The target is the HicB-like antitoxin of toxin-antitoxin system domain-containing protein from the Parcubacteria group.

Target sequence: MPQIKLKTEFFEEDGQIIGIAPEINVGSSGRDIVDAQRSLKEAIELWIEGCIEMGTLEQVLDEDGFSRKADGDWVHRQALSHQTATFSLPDLAVMA

Starting binder sequence: SRRIYRTFAEVARAAERAVEEVERALRESGEEITRASAFRIAQRLADEQGFADELLRNFFYEEVLGGLVRIAEAQ

Computed backbone of the complex, before any changes:
């Protein structure tokens, strides 16, 4: 059975834990990290189910930057580097 | 006019309200939903919100879908 590996990110917002799978733009929330993990897993599974029912799973994964490997698994394109850069912004409070 | 949401928590609360409204409407009409119709209803509700941000739109959609699937499974 082919598999897909997805990055998941979690952060606190307004007393909740938000979970995101940024590669496919799916998110969910929970009362704590464990609940958010469960909720995000459910959301991802439903997203896959919806894509399969529409016959669009391969197209959407391709558009999201995934390529199918010879073993049938899907792999997201890998970044050559991750870099941070700083840019100046105007002081918006002074400009108001 | 389009609803503008700024945080995931705000969207989660909007999704909860949307699910509650569907549940109320089903009780009043006596109608039931299926797992398949939950997908269509969640898509329609997400489109009606008019999100500018795709991540927030998909977040709303998945939160509503999860709630509607739970309703369908409880029927």
């Amino acid at each position: 059975m082919p598999q897909i590996k997805l990055k998941t990110e979690f952060f606190e917002e307004d007393g909740q834990i938000i979970g995101i799978a940024p590669e496919i733009n799916v998110g969910s929330s929970g009362r704590d990290i464990v609940d958010a993990q469960r909720s995000l897993k459910e959301a991802i599974e439903l997203w896959i189910e919806g894509c399969i029912e529409m016959g669009t799973l391969e197209q959407v994964l391709d558009e999201d930057g995934f390529s199918r490997k010879a073993d049938g698994d899907w792999v997201h394109r890998q970044a050559l580097s991750h870099q941070t850069a700083t840019f100046s912004l105007p002081d918006l409070a002074v400009m108001a | 006019s389009r609803r503008i949401y700024r945080t995931f928590a705000e969207v989660a609360r909007a999704a909860e309200r949307a699910v509650e409204e569907v549940e109320r409407a089903l009780r009043e009409s006596g109608e039931e939903i299926t797992r398949a119709s939950a997908f269509r209803i969640a898509q329609r509700l997400a489109d009606e919100q008019g999100f500018a941000d795709e991540l927030l739109r998909n977040f709303f959609y998945e939160e509503v879908l999860g709630g509607l699937v739970r309703i369908a499974e409880a029927q």

All structures described here, and every gain, loss or neutral effect, are computational estimates rather than measurements.

Where the starting binder takes glutamine in place of Phe39 and histidine in place of Leu55, its predicted affinity drops sharply. Phe39 rests against the target's Leu46, Glu49 and Gly50, and Leu55 against its Ile20 and Asn25. The mutant cannot be placed reliably on the target, so weakening two hydrophobic contacts at once is only a plausible explanation.

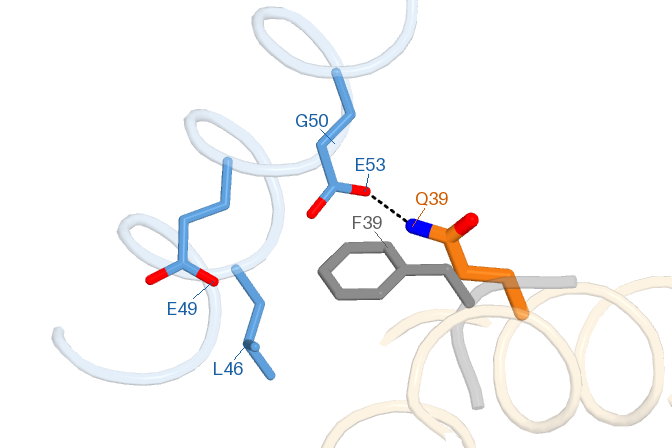
Glutamine in place of Phe39 near Leu46, Glu49 and Glu53, with the old side chain gray, the new one orange and target residues blue. Each close-up shows one of several predicted models, with close polar atoms joined by dashes; the description keeps to bonds found in a majority of the models.

The predicted outcome of alanine in place of Arg13 and histidine in place of Phe59 is a large loss of binding. In the starting design, Arg13 forms a salt bridge with the target's Asp14, while Phe59 lies across its Ile18, Gly27 and Ser28. Again no dependable bound structure emerges, and either mutation could be responsible.

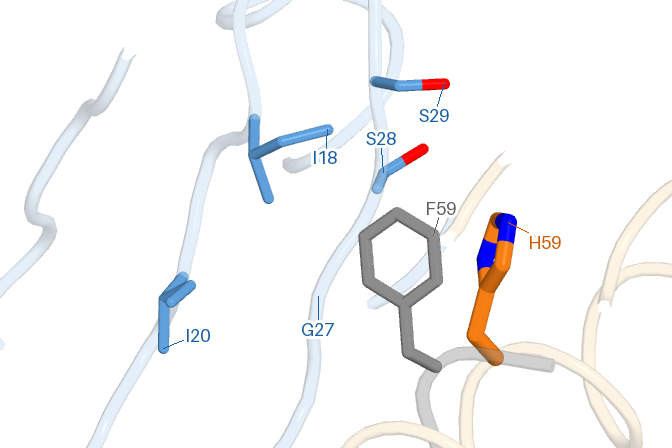
Histidine in place of Phe59, near the target's Ile18, Gly27 and Ser28.

With arginine in place of Phe39 and aspartate in place of Glu62, predicted affinity rises greatly. Arg39 forms salt bridges with the target's Glu49 and Glu53 and hydrogen-bonds to its Leu46 backbone, so a positive charge seems to suit this acidic helix better than a ring. The shorter Asp62 keeps the contact with the target's Val26, gives up Ala43 and gains a hydrogen bond to the Gly27 backbone. Both mutations may contribute, and this mutant becomes the current lead.

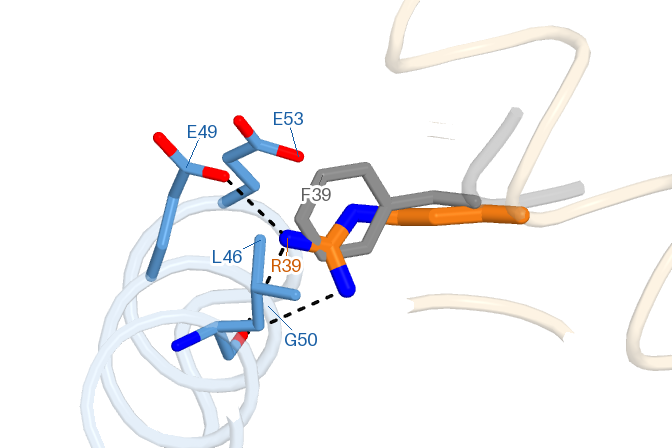
Arginine in place of Phe39, beside the target's Leu46, Glu49 and Glu53.

The mutant with asparagine in place of Asp62 and alanine in place of Arg70 is predicted to bind less strongly than the current lead. Asn62 only grazes the target's Val26 and Gly27, losing the backbone hydrogen bond. Arg70 sits near the target's like-charged Arg38 in this lead, and Ala70 makes no lasting contact. Removing that repulsion should not hurt, which points tentatively to position 62.

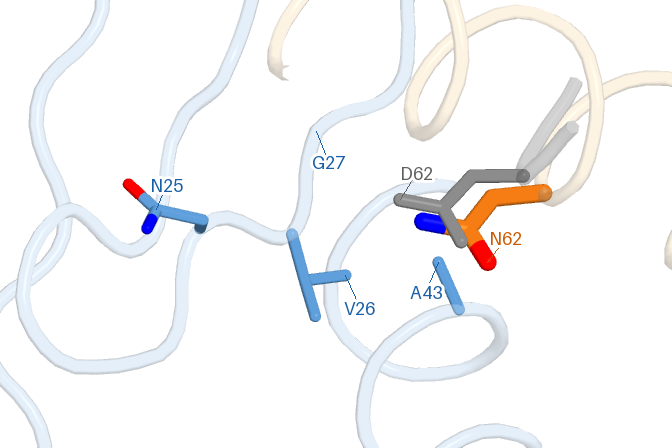
Asparagine in place of Asp62, near the target's Val26 and Gly27.

Where valine is put in place of Arg13 and glutamine in place of Arg39, modelled affinity falls steeply. Val13 cannot maintain the salt bridge to the target's Asp14, and neutral Gln39 gives up those to Glu49 and Glu53. The binder's Arg35 picks up Glu53, but its Leu65 leaves the target's Leu46. The lost charge pairs are the likely cost.

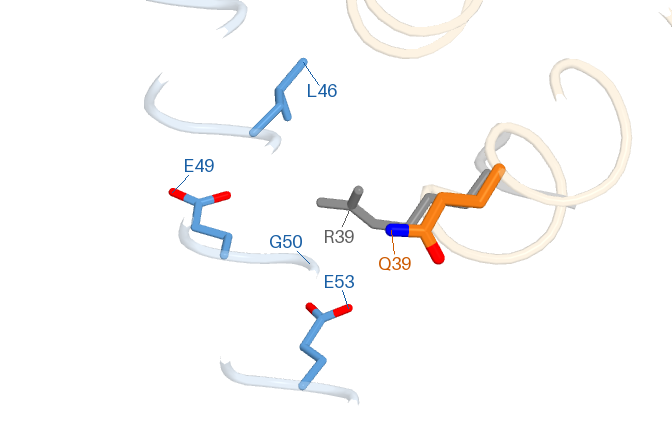
Glutamine in place of Arg39, near the target's Glu49, Gly50 and Glu53.

The outcome of tyrosine in place of Phe8 is a predicted gain in binding. Either ring sits against the target's Phe11, Ile18 and Ile20, and the backbone hydrogen bond to its Glu13 persists. The added hydroxyl finds no evident partner, so the contacts leave the gain unexplained. Tyr8 joins the current lead.

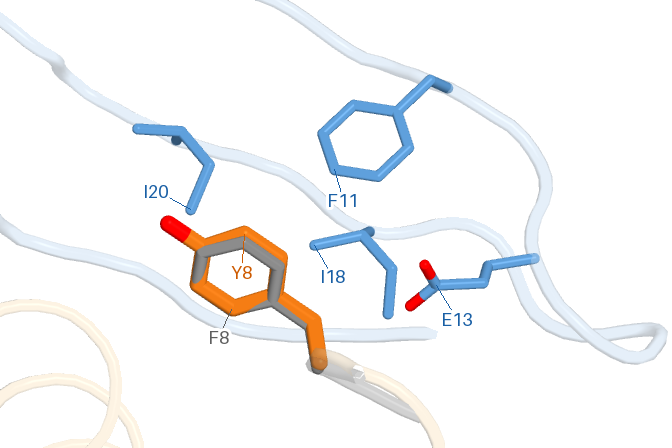
Tyrosine in place of Phe8, among the target's Phe11, Ile18 and Ile20.

With glutamine in place of Asn58 and serine in place of Glu63, computed affinity falls. Asn58 fits against the target's Asn25, which the longer glutamine hardly meets. Glu63 hydrogen-bonds to the target's Ser28 and Ser29, and serine appears too short to do the same. Both mutations loosen the hold on this strand.

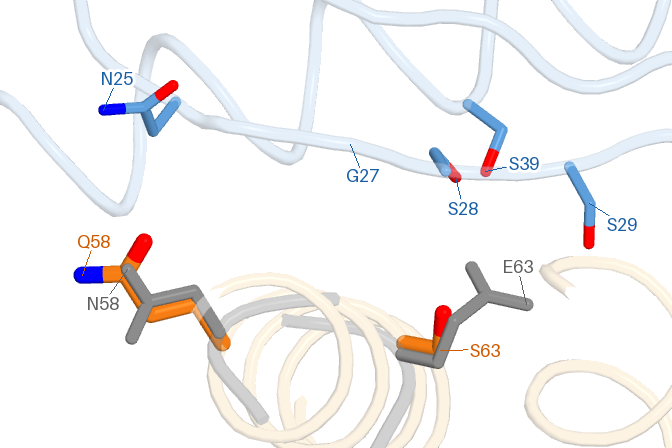
Serine in place of Glu63 and glutamine in place of Asn58, along the target's Asn25, Ser28 and Ser29.

The mutant with leucine in place of Asp62 and arginine in place of Gly66 is expected to bind more strongly. Leu62 trades the hydrogen bond to the target's Gly27 for hydrophobic contact with Trp47, while keeping Val26. Glycine offers almost nothing at 66, whereas arginine hydrogen-bonds to the target's Ser28 and Ser39, lies along Leu46 and forms a salt bridge with Glu42. These additions seem to outweigh a few contacts lost nearby, and both mutations enter the current lead.

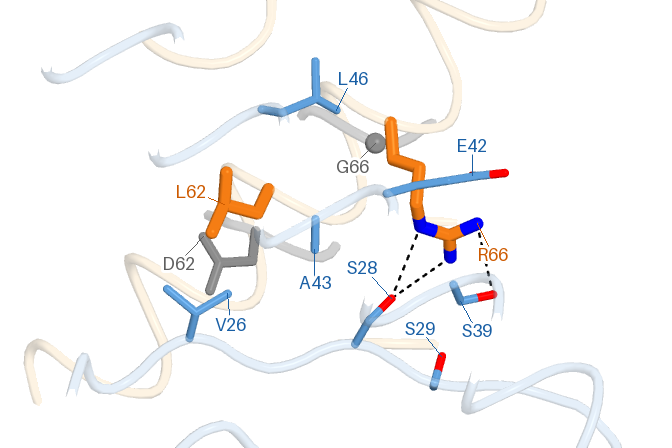
Arginine in place of Gly66 and leucine in place of Asp62, near the target's Val26, Ser28, Ser39, Glu42 and Leu46.

Where glutamate goes in place of Phe59 and isoleucine in place of Arg70, predicted affinity plunges. The mutations remove the ring covering the target's Ile18 and Gly27, and the salt bridge that Arg70 makes with its Glu42 in the current lead. Burying a charge on that largely nonpolar patch is probably costly, though the modelled complex is too uncertain to show it.

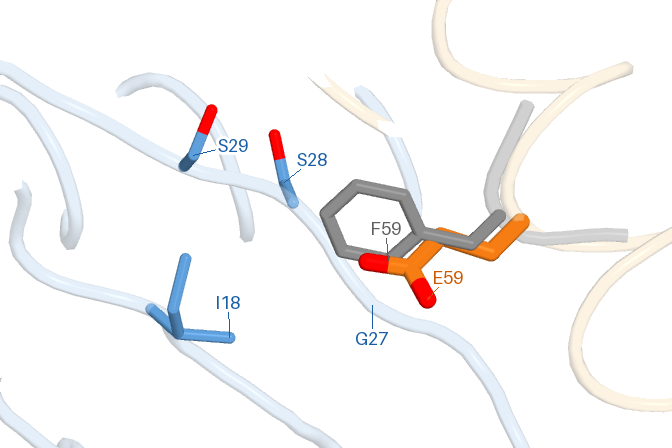
Glutamate in place of Phe59, near the target's Ile18, Gly27 and Ser28.

The computed outcome of glutamine in place of Arg39 and tyrosine in place of Leu62 is a loss of binding. Gln39 manages one hydrogen bond to the target's Glu53 instead of the salt bridges. Tyr62 still meets the target's Trp47 but shifts from Val26 to Leu46. The missing charge could account for the decline, so tyrosine's own effect is unclear.

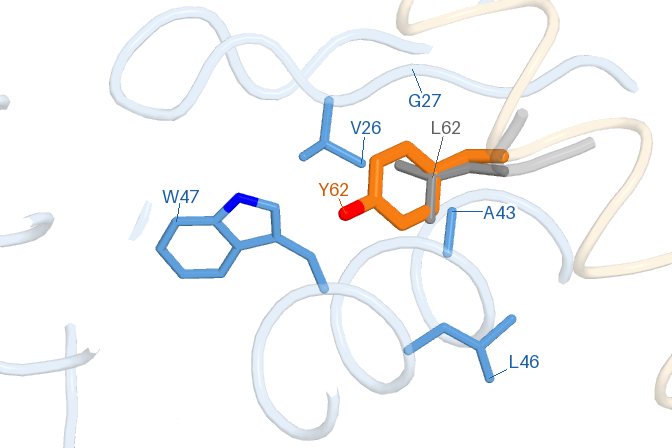
Tyrosine in place of Leu62, near the target's Val26, Leu46 and Trp47.

With valine in place of Phe59 and leucine in place of Arg70, modelled affinity falls a long way. Val59 reaches the target's Gly27 but not Ile18 or Ser28, and Leu70 offers nothing to its Glu42. Hydrophobic character alone seems insufficient at 59, although the lost salt bridge may share the blame.

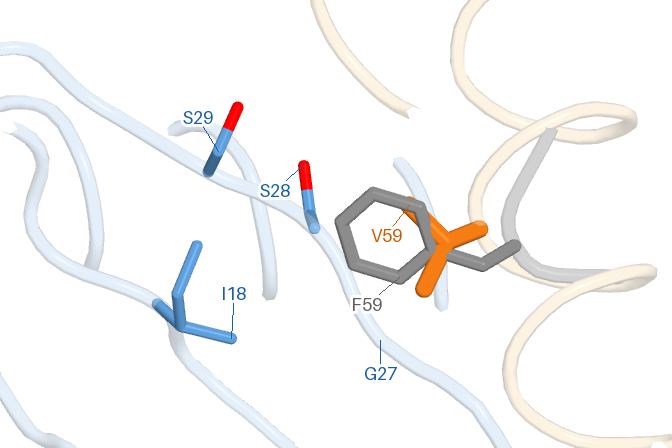
Valine in place of Phe59, near the target's Ile18, Gly27 and Ser28.

The mutant with alanine in place of Glu21 and aspartate in place of Leu62 is predicted to bind about as strongly as the current lead, which is retained. Position 21 stays clear of the target. Asp62 gives up the target's Trp47 but recovers the hydrogen bond to Gly27, apparently an even trade. This suggests that Arg66 supplies most of the gain seen when it arrives with Leu62.

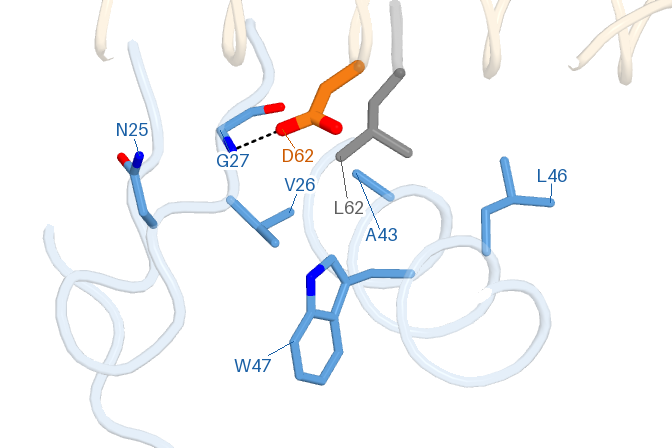
Aspartate in place of Leu62, near the target's Val26, Gly27 and Trp47.

Where the binder has alanine in place of Leu62 and arginine in place of Glu63, predicted affinity drops sharply. Ala62 is too small to cover the target's Val26 and Trp47, and has no polar group to compensate. Arg63 still touches the target's Ser28 and hydrogen-bonds to Ser29, but neither it nor the binder's Arg66 now hydrogen-bonds to Ser28. The gap left at 62 is the likelier main cause.

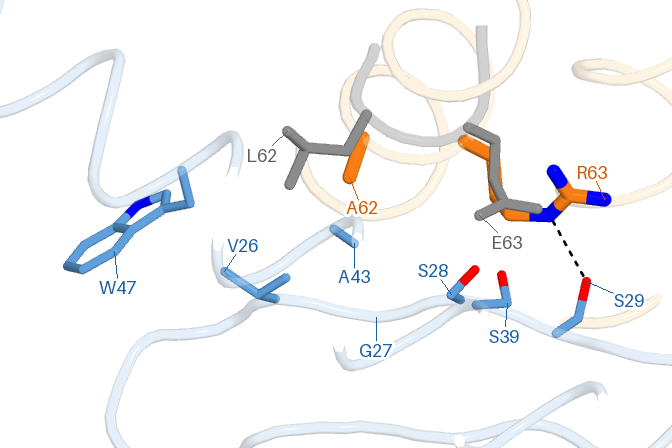
Arginine in place of Glu63 and alanine in place of Leu62, near the target's Val26, Ser28, Ser29 and Trp47.

The outcome of phenylalanine in place of Tyr8 and glutamate in place of Ala12 is no real change in predicted binding. Phe8 stays on the target's Phe11 and Ile18, exchanging Ile20 for Glu13. Glu12 adds hydrogen bonds to the target's Gln16 and Ser29, but the binder's Ala9 loses its backbone bond to Gln16. Gains and losses appear to cancel, and neither mutation is kept.

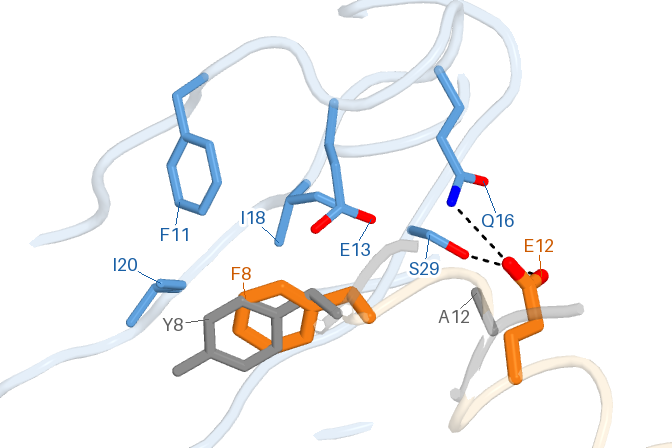
Phenylalanine in place of Tyr8 and glutamate in place of Ala12, near the target's Phe11, Gln16, Ile18 and Ser29.

With glutamate in place of Arg35 and histidine in place of Arg39, computed affinity falls heavily. Both arginines pair with the target's Glu49, and Arg39 also with Glu53, yet neither replacement keeps a stable contact. Histidine is shorter and mostly uncharged, and glutamate probably repels the acidic helix.

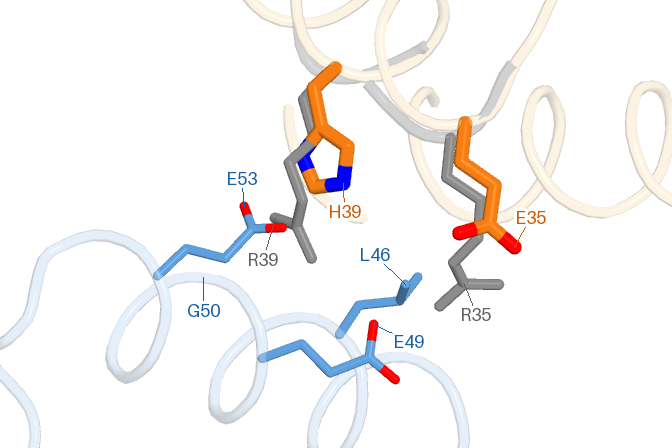
Histidine in place of Arg39 and glutamate in place of Arg35, opposite the target's Glu49 and Glu53.

The mutant with asparagine in place of both Arg35 and Arg39 is expected to bind far less strongly. Neither short amide holds on to the target's Glu49 or Glu53. No negative charge is added this time, so losing the long, positive side chains seems sufficient to explain the damage.

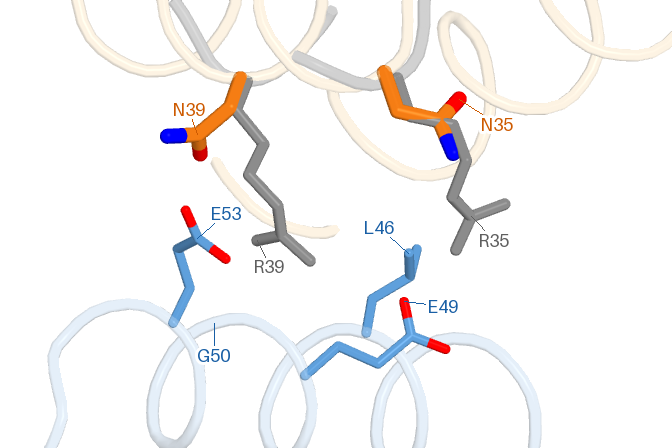
Asparagine in place of both Arg39 and Arg35, opposite the target's Glu49 and Glu53.

Where phenylalanine in place of Tyr8 is the only mutation, predicted affinity is preserved. Contacts with the target's Phe11, Ile18, Ile20 and Glu13 are unchanged. Tyrosine's earlier advantage does not recur in this background, so the hydroxyl looks dispensable. The current lead keeps Tyr8.

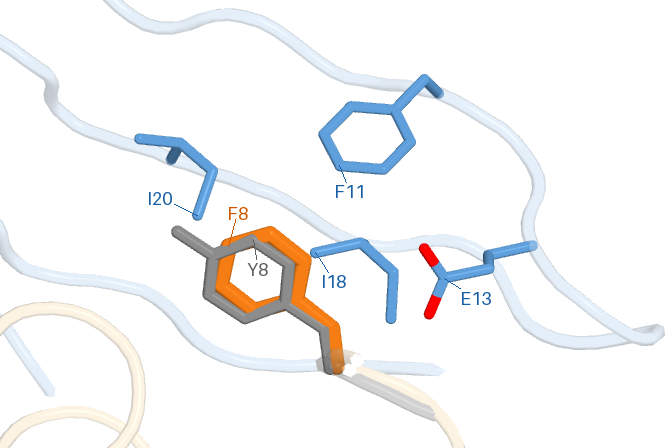
Phenylalanine in place of Tyr8, among the target's Phe11, Ile18 and Ile20.

The predicted outcome of lysine in place of Arg39 and arginine in place of Glu63 is essentially unchanged binding. Lys39 loses the hydrogen bond to the target's Leu46 but keeps both salt bridges, suggesting that charge and reach matter most. Arg63 hydrogen-bonds to the target's Ser29, and its acceptance here supports blaming Ala62 for the earlier loss. The current lead stands.

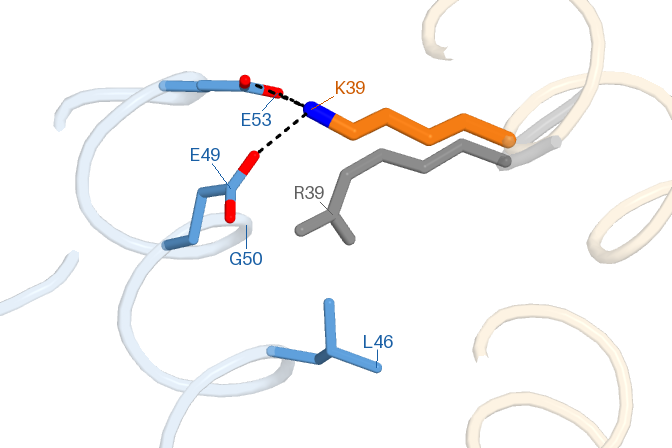
Lysine in place of Arg39, beside the target's Glu49 and Glu53.

The best design overall carries Tyr8, Arg39, Leu62 and Arg66. It is predicted to bind far more strongly than the starting binder, with a confidently modelled interface.

Final binder sequence: SRRIYRTYAEVARAAERAVEEVERALRESGEEITRASARRIAQRLADEQGFADELLRNFFYLEVLRGLVRIAEAQ

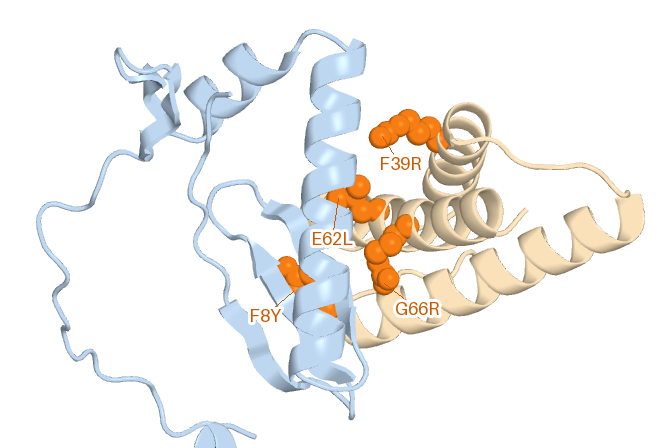
The final complex, with the target pale blue, the binder pale orange and the side chains that differ from the start as orange spheres.

The predictions favor long, positive side chains facing the target's acidic helix: arginine or lysine at binder position 39 for Glu49 and Glu53, supported by Arg35, and arginine at 66 for Glu42 and the nearby serines. Arg70 also reaches Glu42, though its separate value is untested.

Along the target's strands, they favor an aromatic ring at binder position 8, either phenylalanine or tyrosine, and phenylalanine at 59 over the target's Ile18 and Gly27. Position 62 takes leucine for packing or aspartate for a backbone hydrogen bond, while 63 appears to need a long polar side chain that reaches the target's Ser29. The binder's Leu55 and Asn58 meet the target's Asn25, and its Leu65 covers Leu46.

The choices to avoid, all seen only in double mutants, are neutral polar or acidic replacements for the binder's Arg35 and Arg39, smaller or polar replacements for Phe59, alanine or asparagine at 62, and serine at 63.